An antibody against a bacterial nucleotidyltransferase domain

How do you grip a surface that is part grease and part charge? Our target, a bacterial protein containing a polymerase beta nucleotidyltransferase domain, offers an aromatic helix face beside a strand and loops dotted with acids. A binder has to cover the rings without stranding the carboxylates. Every effect on binding here comes from a calculated interface score, and the structures too are computed rather than measured.

The target: MTDLNKLIEELNSELKKLYPDYNGVYFHGSRLKEKAQDDSDYDLVFIFNREIDWRFEEEIWRIVYNYDLKYNIIIDARIYSTTKIKSPLTPFKESVLSKSKYYAA

The starting antibody Fv: VH: QVQLVQSGAEVKKPGSSVKVSCKASGGMGYRDLLGWVRQAPGQGLEWVGSVAIMFGIPNYARKFQGRVTITADKSSNIAYMELTSLRFEDTAVYYCARVLRVGGKSSSNRLNLVIDVWGQGTTVTVSS VL: QSALTQPPSASGSPGQSVTISCTGTYNDIGNFNYVSWYQQHAGKVPKLMIFEDSKRSSGVPDRFSGSKSGNTASLTVSGLQAEDEADYYCSSKLSDEVTLVFGGGTKLTVL

This is the structural model for those sequences.
């Protein structure tokens, strides 16, 4: 719990500093309930107000990897624009929007 | 169906350098590492270091810090290991390996490492 | 220099069981890091047998099993066969490092 909040605060602070159009991150998956029953991954969905391409995804994945190393964990990072997280809807996006905790930057 | 293919054998003099290549065919996941493990004649396995191919971020075993450089070319899925200031005891077979990063089950989601694919090995002989 | 400790040799007759130990420290096995086991036949490359302490890799017979208690992991080979004659290495990650450590290896002889 405390480590997750610290990780998210650090990620949000760094990403906002580097990318003024960064909106925040959804924390999705089993870790949301604060009990680690499935210890595989942290599912994080990052939201930016820009068009997302593979080069930008690689920039974000590189930054996130430093947090994998620092916290000795595995983060499953997905990146969407503010519009693309909402449309077109998929079962995954519906789950993220309805069942995740959002941390605004 | 990842296969790892390494460069050929090398014979080197003490004090020189060697650079071994490893090409991953069939692709690597963005979370995977390409690791290097060596085995001296009649001896056990020894970790040298790794590189996250997608990001070019290396990590080295403390014993080799300062003498090894591990790099990657993500566009070709080739990693390189360069070992400098060669000594007689650096004579070994050098394996590259695909290292999966997996989460731990108990206490926390700790990073753990598993080698599931090995290259064929590159023999490096250091002799005067 | 944080090699894991294995006996240098082990032996058994066909059909018997042999257990190979792997003892670490708080800096590896003792800090909840997973143990893997590798088999290496003479002149061949190593092969993953066991991962996550007790899970068999694809194609590994169920007569190979792994376990862990405290700082010690064990590989048990039951129903020993001639083809099991090989070197066996355990491995674990060092805590807080992207670094593997290996045991010194155990030469398993089938009598």
């Amino acid at each position: 719990m405390t480590d997750l909040n610290k990780l998210i605060e650090e990620l949000n602070s760094e990403l906002k500093k580097l990318y003024p159009d960064y909106n925040g991150v959804y924390f999705h998956g089993s870790r949301l309930k604060e009990k680690a029953q499935d210890d595989s991954d942290y599912d994080l969905v990052f939201i930016f107000n820009r068009e997302i391409d593979w080069r930008f995804e690689e920039e974000i994945w590189r930054i996130v990897y430093n947090y994998d190393l620092k916290y000795n964990i595995i983060i499953d990072a997905r990146i969407y624009s503010t519009t693309k997280i909402k449309s077109p809807l998929t079962p995954f996006k519906e789950s993220v929007l309805s069942k995740s905790k959002y941390y605004a930057a | 169906q990842v296969q790892l293919v390494q460069s050929g054998a090398e014979v080197k003099k003490p004090g020189s350098s060697v650079k071994v290549s490893c090409k991953a065919s069939g692709g690597m996941g963005y979370r995977d590492l390409l690791g290097w493990v060596r085995q001296a004649p009649g001896q056990g396995l020894e970790w040298v270091g790794s590189v996250a191919i997608m990001f070019g971020i290396p990590n080295y075993a403390r014993k080799f810090q300062g003498r090894v450089t591990i790099t990657a070319d993500k566009s070709s899925n080739i990693a390189y290991m360069e070992l400098t200031s060669l000594r007689f005891e650096d004579t070994a077979v050098y394996y590259c390996a695909r290292v999966l990063r997996v989460g731990g089950k108990s206490s926390s989601n700790r990073l753990n490492l598993v080698i599931d694919v090995w290259g064929q090995g590159t023999t490096v002989t250091v002799s005067s | 220099q944080s090699a894991l400790t294995q006996p240098p040799s082990a032996s058994g007759s066909p059909g018997q069981s042999v257990t190979i130990s792997c003892t670490g420290t708080y800096n590896d096995i003792g800090n909840f890091n997973y143990v893997s086991w590798y088999q290496q036949h003479a002149g061949k490359v190593p092969k993953l047998m066991i991962f996550e302490d007790s899970k068999r890799s694809s194609g590994v017979p169920d007569r190979f099993s792994g376990s862990k208690s405290g700082n010690t992991a064990s590989l048990t080979v039951s129903g020993l066969q001639a083809e099991d004659e090989a070197d066996y290495y355990c491995s674990s990650k060092l805590s807080d490092e992207v670094t593997l450590v290996f045991g010194g290896g155990t030469k398993l002889t089938v009598l």

Numbering is sequential along each chain. Antibody residues are marked heavy or light; unmarked residues are the target's. Each round modifies the best design so far, the template, and is compared with it.

Round one puts arginine in place of heavy Ile57, which rests on Tyr65, aspartate in place of heavy Ser106, which has no steady partner, and glycine in place of heavy Ser108, which grazes the target's Arg31. Predicted affinity falls sharply. No reliable pose emerges, and we cannot divide the blame.

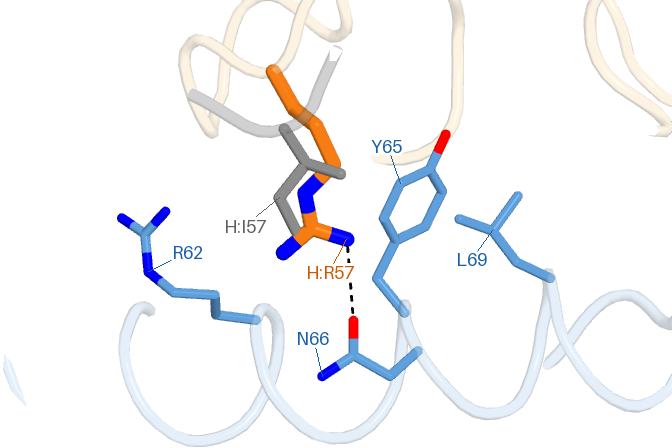
Arginine (orange) in place of heavy Ile57 (gray), with the target's Arg62, Tyr65, Asn66 and Leu69 in blue. These views use one predicted model apiece and draw its polar contacts as dashes; some don't hold up in repeat predictions, and the text doesn't count them.

Round two tries phenylalanine in place of heavy Tyr30, which brushes Ile75 and Ala77. The variant scores below the template. Its placement is uncertain, and such faint contacts don't explain why a hydroxyl should matter.

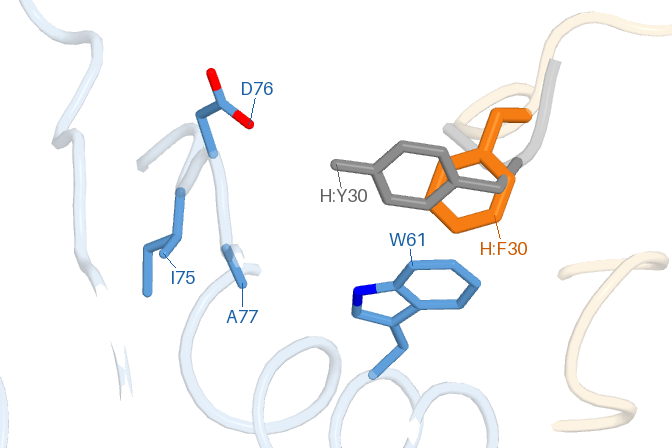
Phenylalanine in place of heavy Tyr30, near Trp61, Ile75 and Ala77.

Round three combines phenylalanine in place of heavy Leu33, threonine in place of heavy Ile57, and serine in place of heavy Arg110. The isoleucine lies against Tyr65, the leucine just reaches it, and the arginine skims Asn72. This is a poorer predicted binder, with no settled pose. Disturbed packing on Tyr65 is one possibility.

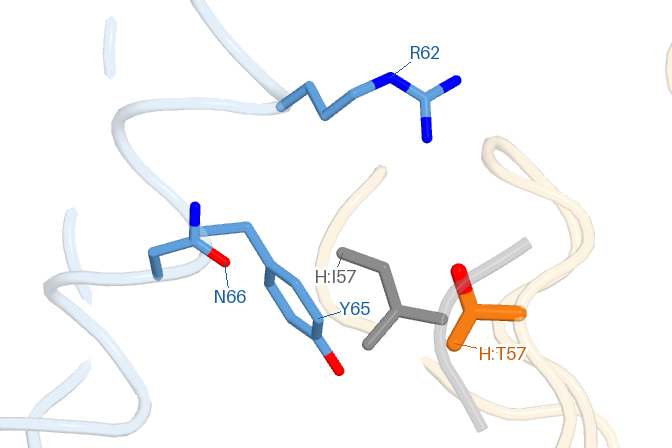
Threonine in place of heavy Ile57, near Arg62, Tyr65 and Asn66.

Round four brings serine in place of heavy Tyr30, histidine in place of heavy Ser108, and serine in place of heavy Asn109. The first two make only glancing contacts; the asparagine leans on the target's Arg31 and Tyr42 and hydrogen-bonds to the Ser40 backbone. Predicted affinity falls. Without a dependable model, the cause stays open.

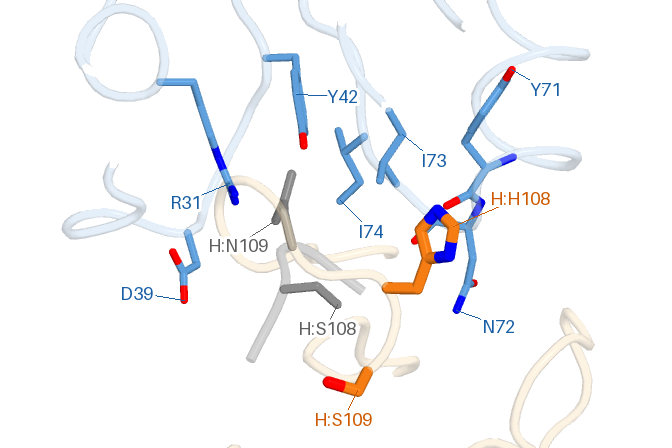
Serine in place of heavy Asn109 and histidine in place of heavy Ser108, overlaid on the template's pose near the target's Arg31 and Tyr42.

In round five we have isoleucine in place of heavy Val102 and methionine in place of heavy Gly103, both on the fringe of Ile74, the glycine also near Asp39. With them comes leucine in place of light Lys93, which hydrogen-bonds to Asn72. The result is far inferior by the score, its pose unresolved. Leucine cannot make that bond, though crowding in the heavy loop could also contribute.

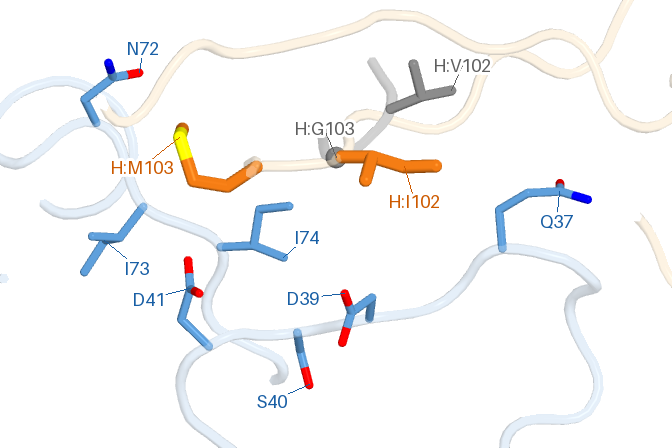
Methionine in place of heavy Gly103 and isoleucine in place of heavy Val102, near Asp39 and Ile74.

Round six tests valine in place of heavy Ala52, which sits against Tyr65. It scores below the template. The model offers no firm placement, but I suspect there is little room for two more methyl groups.

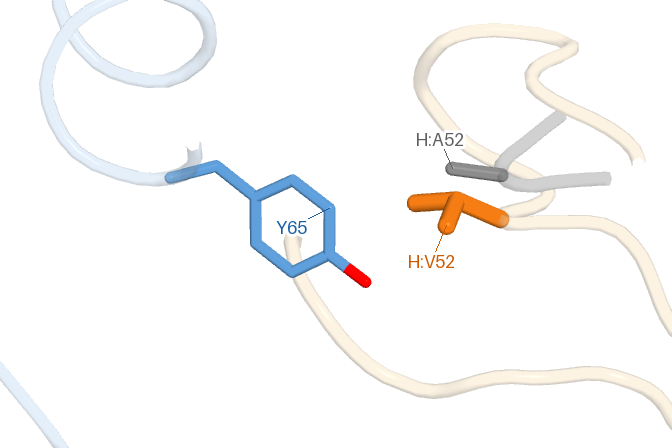
Valine in place of heavy Ala52, beside Tyr65.

Round seven puts arginine in place of heavy Gly104, at the edge of Asp39. Predicted affinity drops, and the pose is uncertain. Despite the nearby acid, the loop may need glycine's smallness or backbone freedom.

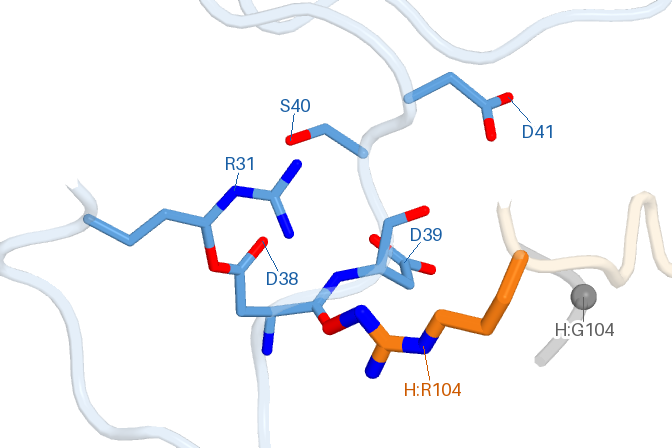
Arginine in place of heavy Gly104, near Asp38, Asp39, Ser40 and Asp41.

Round eight has isoleucine in place of heavy Arg110, lightly touching Asn72; serine in place of light Asn31, without a steady partner; and arginine in place of heavy Leu111, which nestles against Asn72 and Ile74 and bonds backbone to backbone with Asn72. We get a much poorer predicted binder, and no trustworthy pose. Charge against Ile74 is a plausible culprit, though not tested alone.

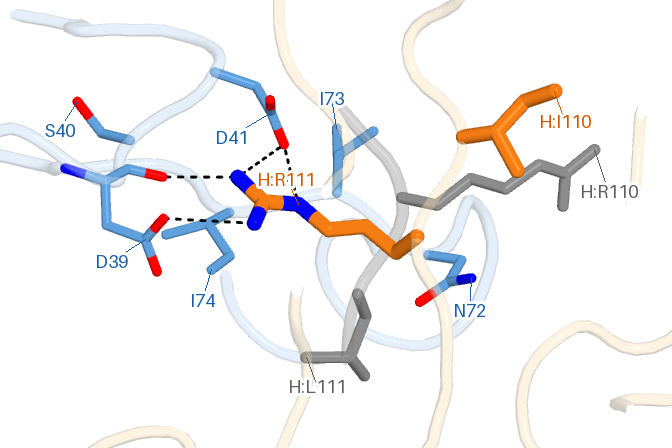
Arginine in place of heavy Leu111 and isoleucine in place of heavy Arg110, near Asn72, Ile73 and Ile74.

Round nine tries tyrosine in place of heavy Phe55, which lies among Trp61, Arg62 and Tyr65 and makes a backbone hydrogen bond to Arg62. The substitution is inferior by the score. With no clear pose, I can only infer that the hydroxyl is awkward to accommodate.

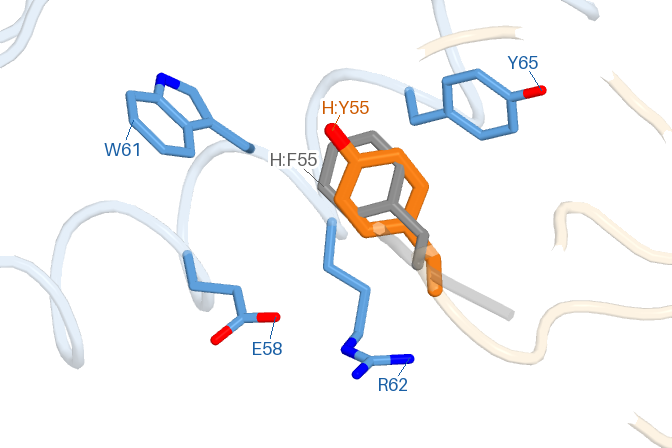
Tyrosine in place of heavy Phe55, among Trp61, Arg62 and Tyr65.

Round ten puts leucine in place of heavy Phe55, amid those same neighbors. Predicted affinity falls, again without a convincing pose. Together, the two rounds suggest that this spot prefers a flat, unadorned ring.

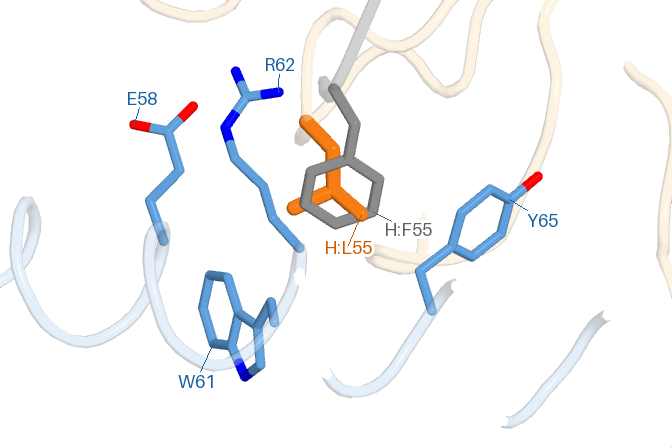
Leucine in place of heavy Phe55, among Trp61, Arg62 and Tyr65.

Round eleven tests glutamate in place of heavy Arg101, which lies along Tyr65 and forms a salt bridge with Asp68. It scores far below the template. The pose is undetermined, but the likely trouble is an attraction turned into a repulsion.

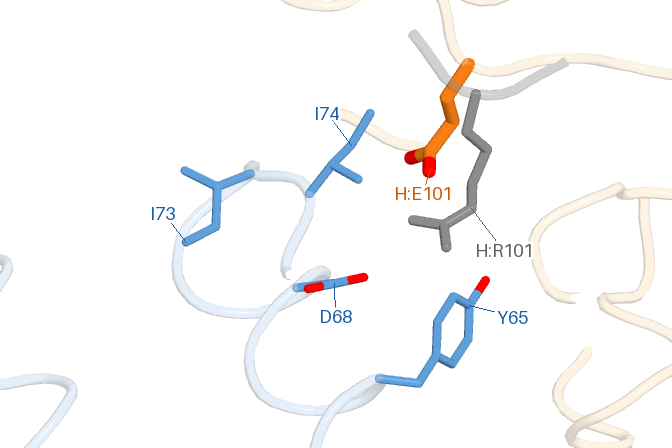
Glutamate in place of heavy Arg101, overlaid on the template's pose near Tyr65 and Asp68.

Round twelve puts leucine in place of light Val98, which hardly reaches Leu69. This is a better predicted binder, and becomes the template. The leucine now presses against Leu69; one extra carbon apparently closes a gap between nonpolar surfaces.

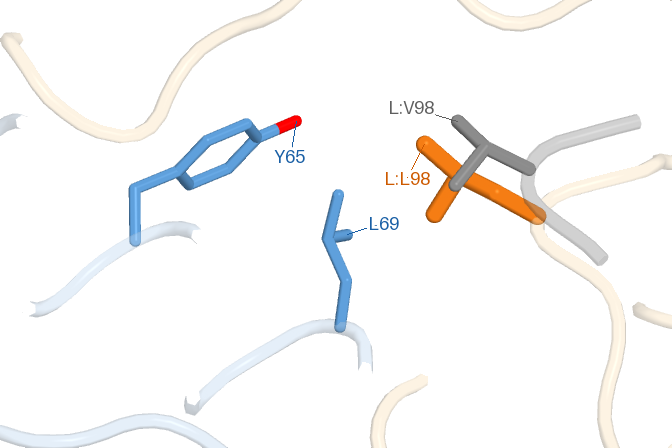
Leucine in place of light Val98, near Tyr65 and Leu69.

Round thirteen tries lysine in place of light Leu98, now resting on Leu69. Predicted affinity falls steeply. No pose is credible, and a charged tip is presumably a bad partner for that hydrocarbon.

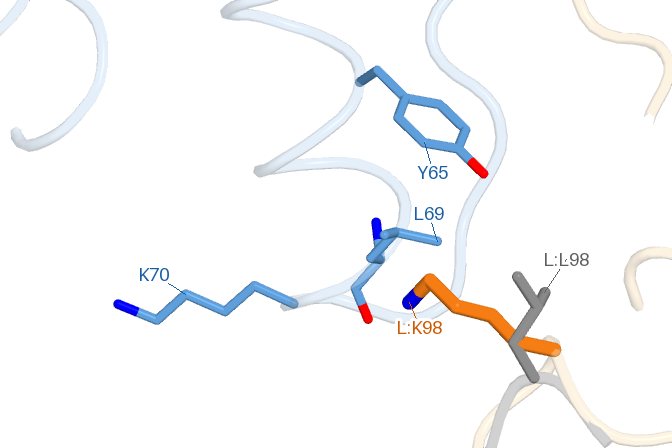
Lysine in place of light Leu98, overlaid on the template's pose near Leu69 and Lys70.

Round fourteen takes glycine in place of heavy Ser108, which has no steady contact in this template. It scores above the template and is carried forward. The glycine has no lasting partner either, while the framework's heavy Lys74 gains packing against Glu58. Perhaps loop flexibility helps, but local contacts don't explain it. Notice that this substitution was also in round one: a group's result can conceal a useful member.

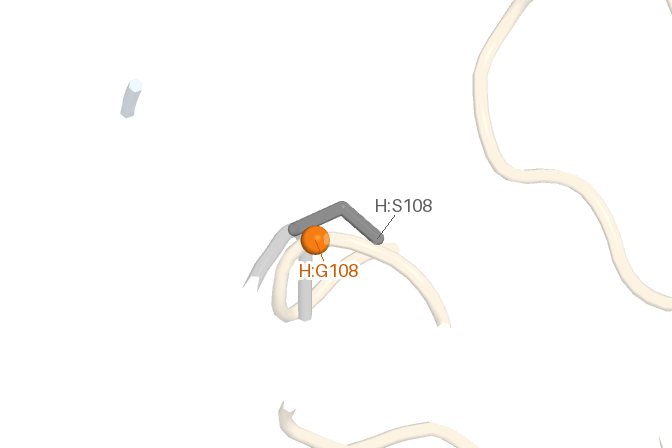
Glycine in place of heavy Ser108, with no target residue close enough to draw.

Round fifteen combines leucine in place of heavy Arg31, glutamate in place of heavy Gly103, and asparagine in place of light Leu98. The arginine touches Ile74 and pairs with Asp76, the glycine skirts Ile74 and the stretch from Asp38 to Asp41, and the leucine meets Leu69. This is far inferior by the score, with no secure pose. Removing a salt bridge, adding acid among acids and making a greasy contact polar could each hurt.

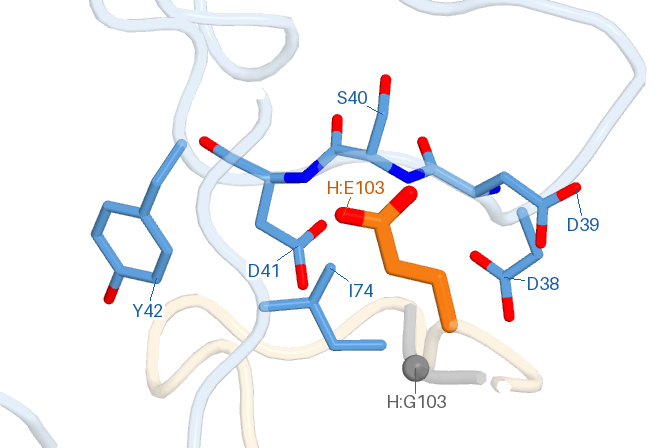
Glutamate in place of heavy Gly103, overlaid on the template's pose near Asp38, Asp39 and Asp41.

Round sixteen brings alanine in place of heavy Gly103, still skirting that acidic loop and Ile74; glycine in place of heavy Asn109, now against Asp41; and asparagine in place of light Ser95, which has no steady partner. Predicted affinity rises, and all three enter the template. The alanine packs against Ile74, and both it and heavy Gly104 make backbone hydrogen bonds to Ser40. The new glycine only grazes Ser40, Asn72 and Ile73, and the asparagine stays unengaged. Heavy Arg31 regains a salt bridge with Asp41, while heavy Lys74 loses its packing on Glu58. Small residues may let the loop settle closer, but the credit belongs to the set.

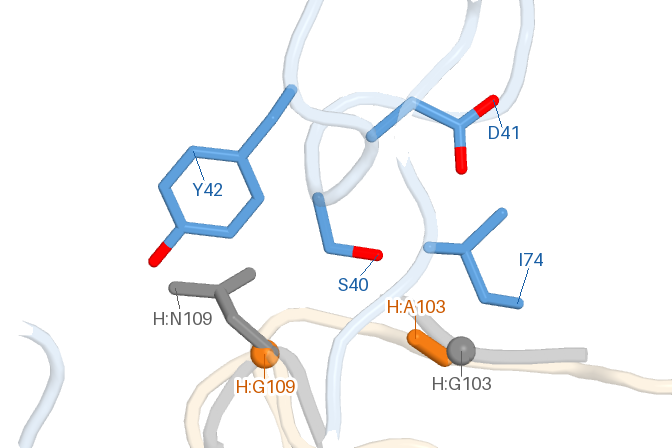
Glycine in place of heavy Asn109 and alanine in place of heavy Gly103, near Ser40, Asp41 and Ile74.

Round seventeen puts leucine in place of heavy Arg101, the partner of Tyr65 and Asp68, with threonine in place of both heavy Pro58 and light Glu97, neither steadily in contact. The outcome is a much poorer predicted binder. The leucine turns to Ile74, and the threonines find no partners. Heavy Arg31 loses both salt bridges and moves onto Tyr65. New packing by heavy Lys74 on Glu58 and heavy Ala103 on Ser40 evidently cannot compensate. With round eleven, this suggests that heavy position 101 needs its positive charge.

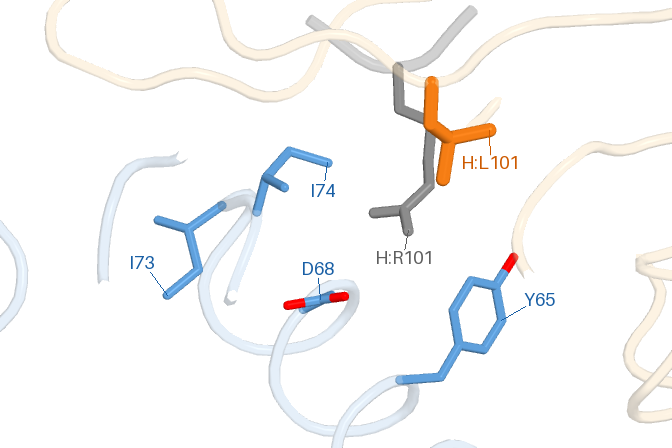
Leucine in place of heavy Arg101, near Tyr65, Asp68 and Ile74.

The best design, then, is round sixteen's, carrying light Asn95 and Leu98 and heavy Ala103, Gly108 and Gly109. It scores far above the start, and its predicted interface is moderately confident.

Its sequence: VH: QVQLVQSGAEVKKPGSSVKVSCKASGGMGYRDLLGWVRQAPGQGLEWVGSVAIMFGIPNYARKFQGRVTITADKSSNIAYMELTSLRFEDTAVYYCARVLRVAGKSSGGRLNLVIDVWGQGTTVTVSS VL: QSALTQPPSASGSPGQSVTISCTGTYNDIGNFNYVSWYQQHAGKVPKLMIFEDSKRSSGVPDRFSGSKSGNTASLTVSGLQAEDEADYYCSSKLNDELTLVFGGGTKLTVL

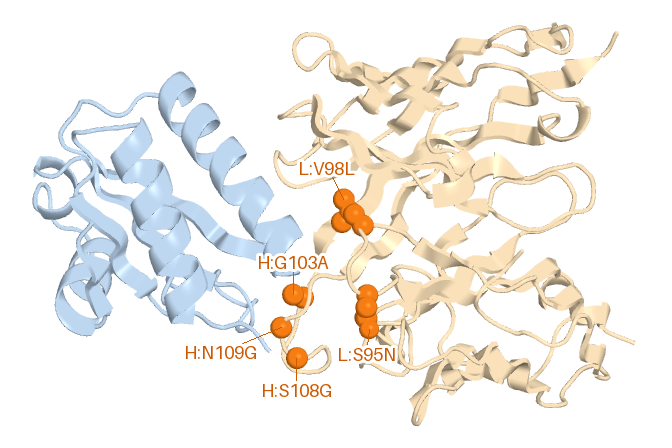
The final complex, target pale blue and antibody pale orange, with side chains that differ from the start as orange spheres.

So what does this target want? On the helix around Trp61, Arg62 and Tyr65, the predictions favor closely fitted nonpolar groups: phenylalanine at heavy 55 and alanine at heavy 52, alongside isoleucine at heavy 57, with tyrosine at heavy 30 against Trp61. Leucine at light 98 suits Leu69. The acids are met by positive charges, heavy Arg101 for Asp68, heavy Arg31 for Asp41 and Asp76, and heavy Lys74 for Glu58. Heavy Leu111 and light Lys93 hold the Asn72 region, and small residues at heavy 103 and 104 offer their backbones to Ser40. The predictions argue against stripping those arginines of their charge, setting charge against Leu69, and adding bulk where the antibody already lies close.